The target is a Bacillus protein annotated as a group-specific protein, and the sequence used here may represent a single domain of it. Its binding site is a largely helical surface, rich in lysine and arginine, that includes a short loop.

Target sequence: MRKGYWNKSTALQVLHILLKEKYKMAEEDVLQTCDTKWVVANDLSTPLHNFWKNNPFRMLHDYNPEVYTIEKWEVIKRMRRKKRVGNKNTPIA

The starting design is a 64-residue minibinder: HNVFPGMSKKEQKDLLDDIEDAAEDIGDEIARHKAGSPAARKIDDMASDILQIVKDLRREVKNQ

Here is the predicted structure of the unmutated complex.
């Protein structure tokens, strides 16, 4: 059922409704907020796996490539790494 | 019971974050270079599988 229900178009329509109608999320907040945990919590886990290699950025880029660019995504990943390191002792390899 | 008995929940989360980050980077590079060779597709699928395993392990760590 779930695999036969989803295609890219229906998944992106659901994503659109979530972003614009349910959460009314500002575009500048999307890349930071819509990680894998958010996608799972919003029942998009199966299409994320089936169409976007379990990678939320690839889904968001496909949804709106002019807004959710690789350059913006790299900034978000850099911020996540800094937050992770700052919350623990610095490891020395 | 811990998923990784020698690690705290925080340490396990941080490890999974690091693994996820690396697997996403692999997939992002495949996509950026539009690499379509059989080897590139295999690596892209392996990264996807790692990300799925991370999802499953996060649930197990949360349920500790």
């Amino acid at each position: 059922m779930r695999k036969g229900y989803w295609n890219k178009s229906t998944a992106l329509q659901v994503l659109h409704i979530l972003l614009k109608e349910k959460y009314k999320m500002a575009e500048e907040d999307v890349l930071q907020t819509c990680d894998t945990k958010w996608v799972v919590a919003n029942d998009l886990s199966t299409p994320l796996h089936n169409f976007w290699k379990n990678n939320p950025f690839r889904m968001l880029h496909d949804y709106n490539p002019e807004v959710y660019t690789i350059e913006k995504w790299e900034v978000i990943k850099r911020m996540r790494r800094k937050k992770r390191v700052g919350n623990k002792n610095t490891p020395i390899a | 019971h811990n998923v990784f008995p020698g690690m705290s929940k925080k340490e396990q989360k941080d490890l999974l974050d690091d693994i996820e980050d690396a697997a996403e980077d692999i997939g992002d590079e495949i996509a950026r270079h539009k690499a379509g060779s059989p080897a590139a597709r295999k690596i892209d699928d392996m990264a996807s599988d790692i990300l799925q395993i991370v999802k499953d392990l996060r649930r197990e760590v949360k349920n500790q």

The binder's first helix presents a row of acidic side chains to target K77, R81 and R84, while its second helix meets the target loop at K53 and N54. All structures and binding effects described here are computed, and none has been measured. Each variant makes one substitution in the running best, which is initially the starting design, and is compared with it.

Once S48P is in the sequence, predicted affinity is far lower. In the second helix, binder S48 hydrogen-bonds to target N54 and to the backbone of target K53, whereas the proline variant yields no reliable bound structure. Proline lacks both the hydroxyl and the backbone amide hydrogen, so it probably disrupts these bonds and the helix that presents them.

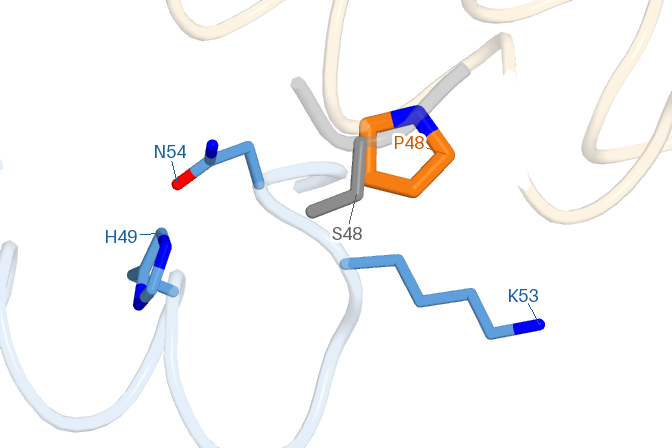
S48P is shown with the old side chain in gray, the new one in orange, and target H49, K53 and N54 in blue. Here and below, any dashes link polar atoms that lie close in one sampled model; the discussion ignores those that don't recur across predictions.

Given E20I, the model expects diminished binding. Binder E20, in the first helix, only grazes target T36, and isoleucine finds no lasting contact. Elsewhere, binder D21 loses its salt bridge to target R81, and binder R58 moves against the similarly charged target K37, either of which may contribute.

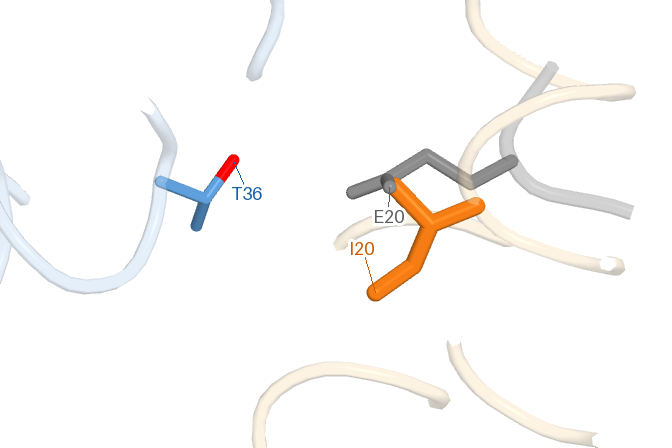
E20I is shown beside target T36.

Should K10Q be made, recognition of the target is predicted to continue essentially unaltered. Binder K10, early in the first helix, rests against target N87. Glutamine gives up this contact, and binder K55 parts from target V40, which suggests that neither contact matters much here.

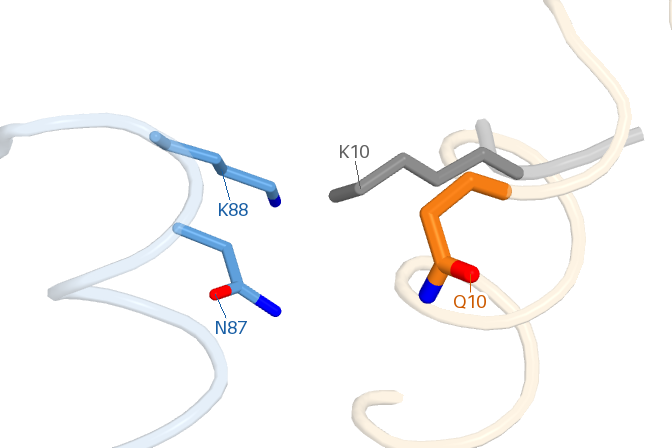
K10Q is shown with target N87 and K88.

With K13L in the sequence, computed affinity is lower. Neither side chain makes a persistent target contact from this first-helix position. Binder D14 and D17 withdraw from target R84, while binder D17 and R58 engage target K37, but this exchange does not clearly explain the loss.

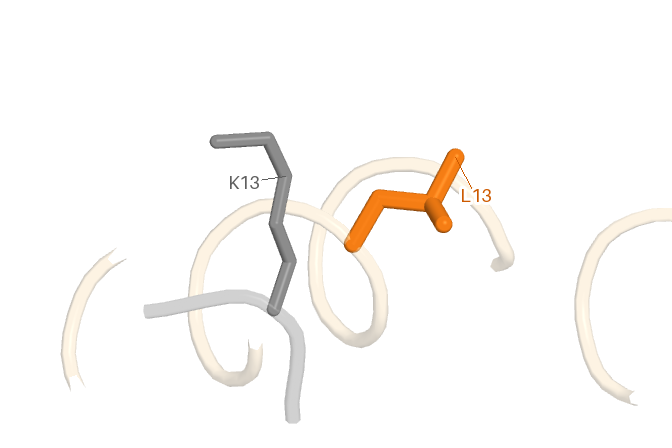
K13L is shown with no target residue near enough to be drawn.

Given G27Y, the model expects greatly diminished binding. Binder G27 lies close enough to the target for a backbone hydrogen bond with its R58, and with tyrosine the binder can no longer be placed reliably. A bulky, rigid ring probably cannot fit where the first helix approaches so closely.

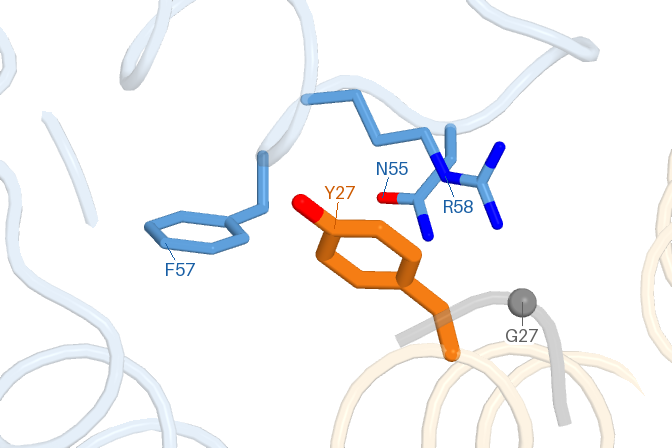
G27Y is shown among target N55, F57 and R58.

Should E20M be made, recognition is predicted to deteriorate. Methionine settles against target T36, which glutamate only brushes, and binder E24 gains a hydrogen bond to the same threonine. However, binder D21 loses its salt bridge and backbone hydrogen bond to target K77, which now pairs with binder D28. The added nonpolar contact apparently fails to offset this rearrangement.

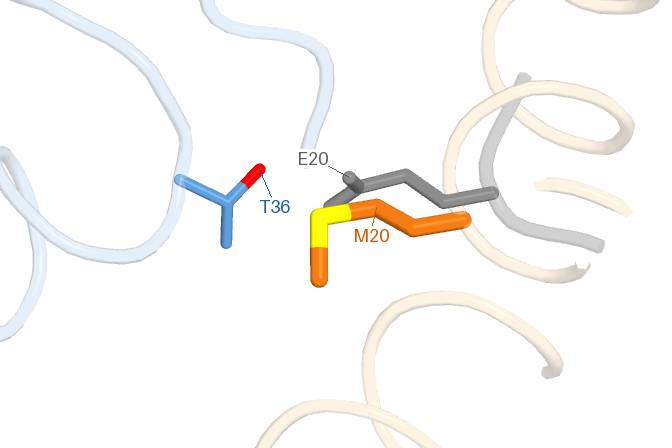
E20M is shown next to target T36.

Once D25W is present, modelled affinity falls. From the first helix, binder D25 forms salt bridges with target K77 and R81, whereas tryptophan merely skims K77. Binder D21 also loses its bridge to R81. This basic patch seems to suit a compact carboxylate better than a large neutral ring.

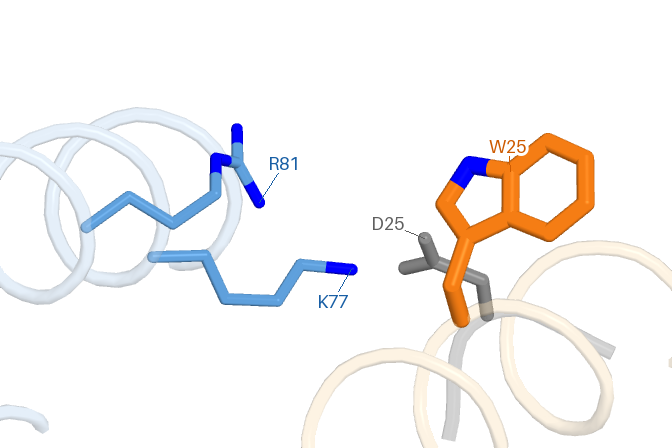
D25W is shown with target K77 and R81.

Given D17V, expected binding is about the same. Binder D17 lies against target R84, but valine scarcely reaches it, and binder D14 also loses contact with that arginine. The aspartate forms no salt bridge in the running best, which may explain why its charge can be spared.

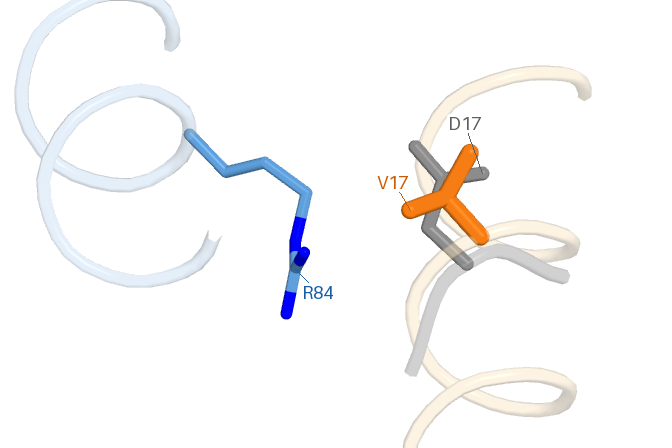
D17V is shown beside target R84.

Should E24K be made, predicted recognition deteriorates. The salt bridge from binder E24 to target K77 gives way to glancing contacts with target T36, N55 and P56. Binder D21 also loses its bonds to K77, although binder D28 gains one. Reversing a charge beside this lysine probably unsettles the acidic row, and the starting design remains the running best.

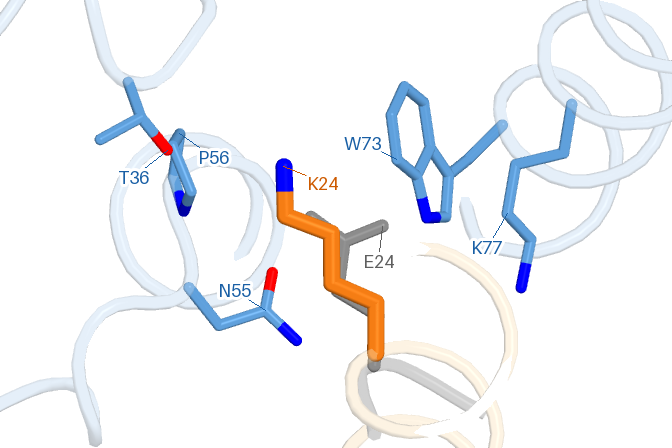
E24K is shown with target T36, N55, P56, W73 and K77.

Once G27Q is in the sequence, predicted affinity is higher. Glutamine keeps the backbone hydrogen bond to target R58 and adds hydrogen bonds to target N55 and the backbone of target K53. Binder D44 also gains a salt bridge to K53. The flexible side chain evidently fits where tyrosine does not, and the benefit could come from the new bonds or from replacing glycine in a helix. G27Q is carried forward.

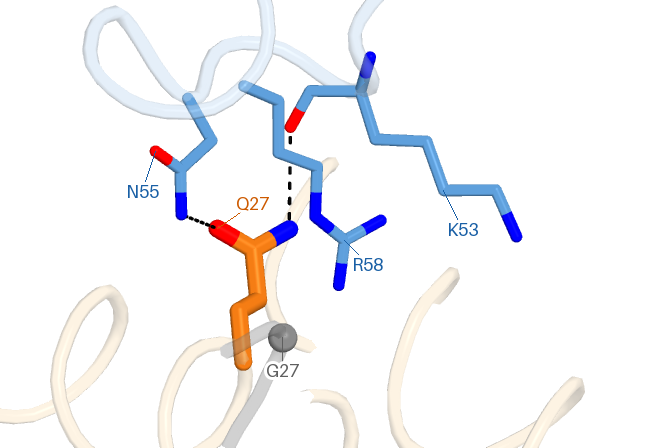
G27Q is shown with target K53, N55 and R58.

Given A31F, the model expects greatly improved binding. Binder A31, late in the first helix, has no stable partner, whereas phenylalanine nestles against target F57, H61 and I70. Burying this aromatic and aliphatic surface appears to outweigh the loss of salt bridges from binder D21 and E24 to target K77. A31F joins G27Q in the running best.

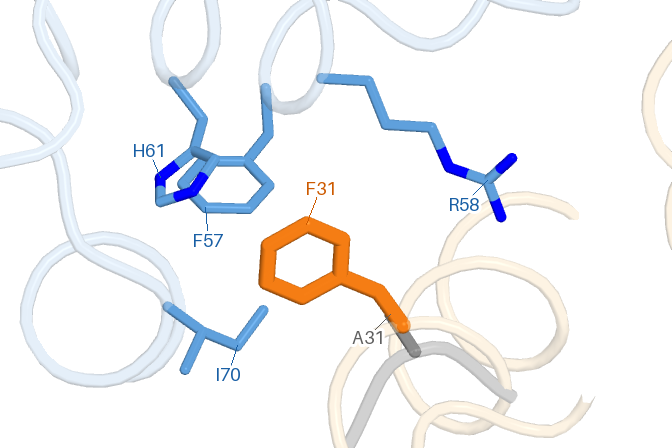
A31F is shown among target F57, R58, H61 and I70.

Should K55N be made, recognition is expected to remain much as it is. In the second helix, binder K55 lies against target T36, V40 and N54 and hydrogen-bonds to target S45 and N54. The shorter asparagine retains only faint contact with T36 and N54. The contacts do not explain why so much can be lost at so little cost, and lysine is kept.

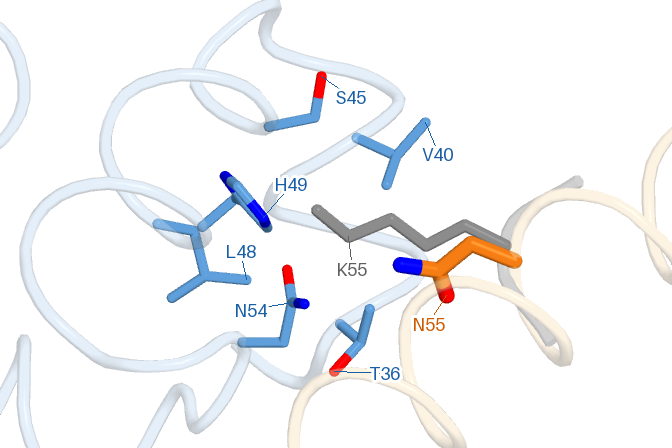
K55N is shown with target T36, V40, S45, L48, H49 and N54.

With D45G in place, computed affinity is about unchanged. Glycine removes the salt bridge from this second-helix position to target K53, and neighbouring binder D44 loses its hold on that lysine too. Charge pairing with K53 therefore seems dispensable, although the substitution is not carried forward.

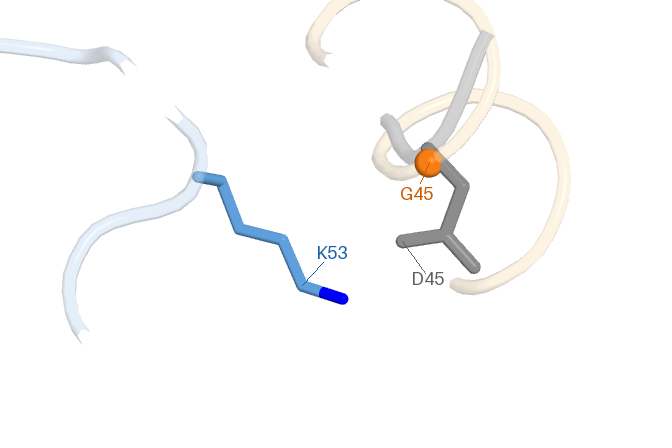
D45G is shown beside target K53.

Given D44W, the model expects sharply diminished binding. Binder D44 forms salt bridges with target K53 and R58, and tryptophan lies against both without balancing their charge. Binder Q27 also loses its backbone hydrogen bond to target R58. Since D45G sheds the K53 bridges with little effect, the likelier causes are the lost bonds to the arginine and the bulk of the indole.

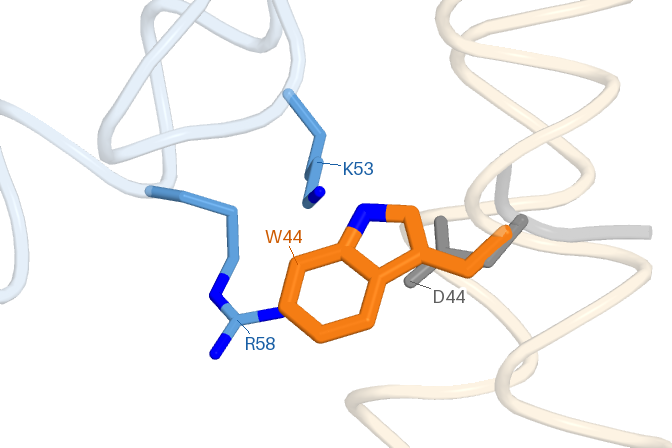
D44W is shown with target K53 and R58.

Should E20N be made, recognition is predicted to improve. Like glutamate, asparagine only brushes target T36, but binder D17 shifts from target R84 into a salt bridge with target K37. The benefit may thus be indirect. Together with the isoleucine and methionine variants, made in an earlier background, this suggests that the position suits a small, neutral, polar residue. E20N enters the running best.

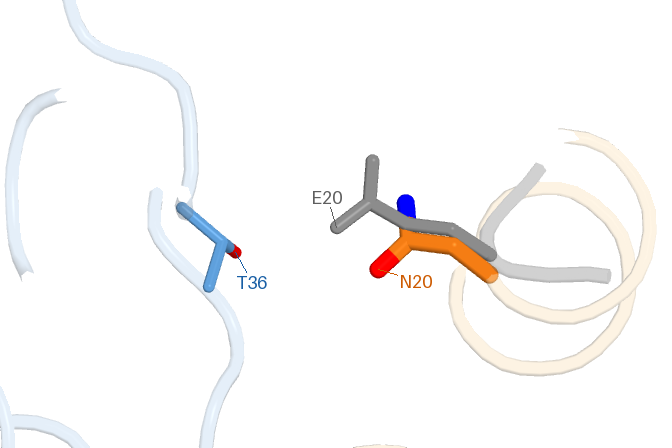
E20N is shown next to target T36.

Once Q27A is in the sequence, modelled affinity is essentially unchanged. Alanine keeps the backbone hydrogen bond to target R58 but gives up those to target K53 and N55. The advantage of glutamine over glycine may therefore owe more to helix stability, which alanine also provides, than to side-chain bonds. Glutamine is retained.

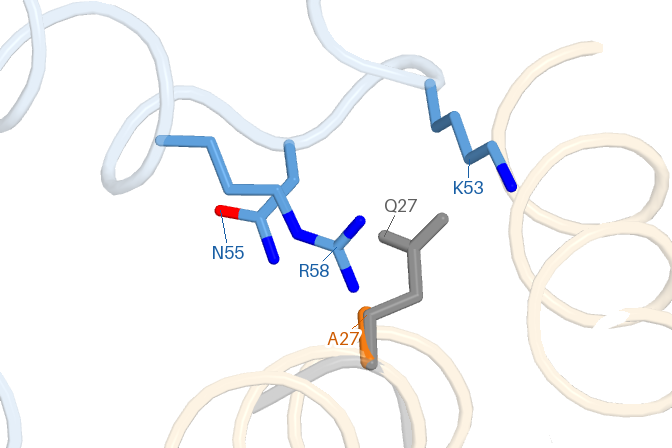
Q27A is shown with target K53, N55 and R58.

Given D28N, the model expects binding that is largely unaltered. At this first-helix position, both side chains hydrogen-bond to target N55 and touch target I70. Asparagine loses the bonds to target W73 and K77, but replaces a like-charge approach to target E74 with a hydrogen bond. These effects plausibly cancel, and aspartate stays.

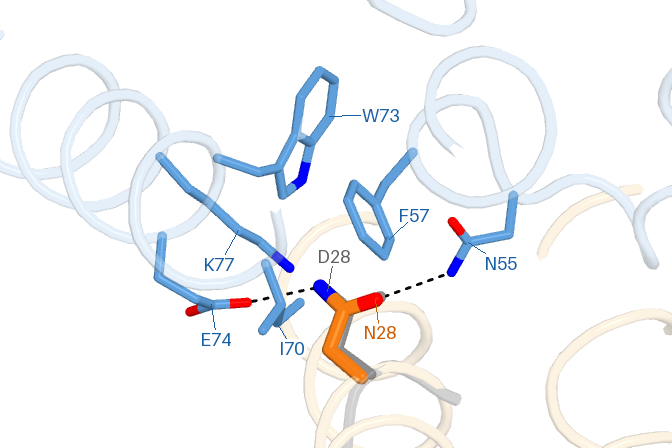
D28N is shown among target N55, F57, I70, W73, E74 and K77.

The best design overall carries E20N/G27Q/A31F and is predicted to bind far better than the starting design: HNVFPGMSKKEQKDLLDDINDAAEDIQDEIFRHKAGSPAARKIDDMASDILQIVKDLRREVKNQ

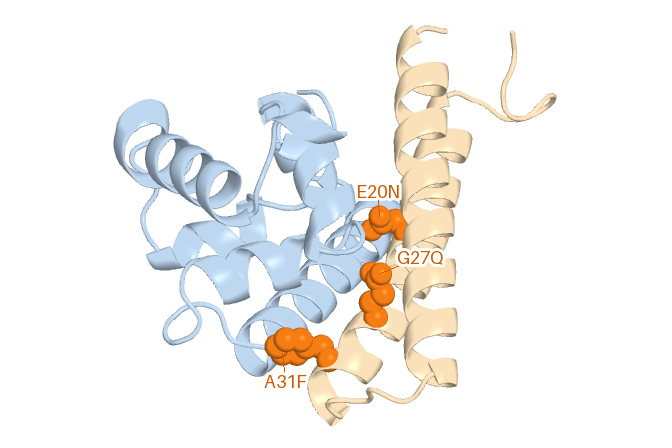
The final complex is shown with the target in pale blue, the binder in pale orange, and the side chains that differ from the start as orange spheres.

Against this target, the predictions favor a binder that combines an aromatic anchor with well-placed acidic residues. Phenylalanine at binder position 31 covers target F57, H61 and I70. Aspartate is preferred to tryptophan at position 25, facing target K77 and R81, and especially at position 44, facing target R58, while binder D18 and D21 extend the acidic row to target R84. Serine at position 48 bonds to the target loop, position 27 suits glutamine or alanine, and position 20 does best with asparagine among the residues tried. Binder positions 10, 17, 28, 45 and 55 each tolerate the one substitution examined, despite their contacts.

The predictions disfavor proline at binder position 48, a large ring at 25, 27 or 44, a positive charge at 24, and hydrophobic replacements at 13 and 20. Aromatic bulk is rewarded where it meets a largely nonpolar patch, and the charged and polar parts of the site appear better served by compact, complementary side chains.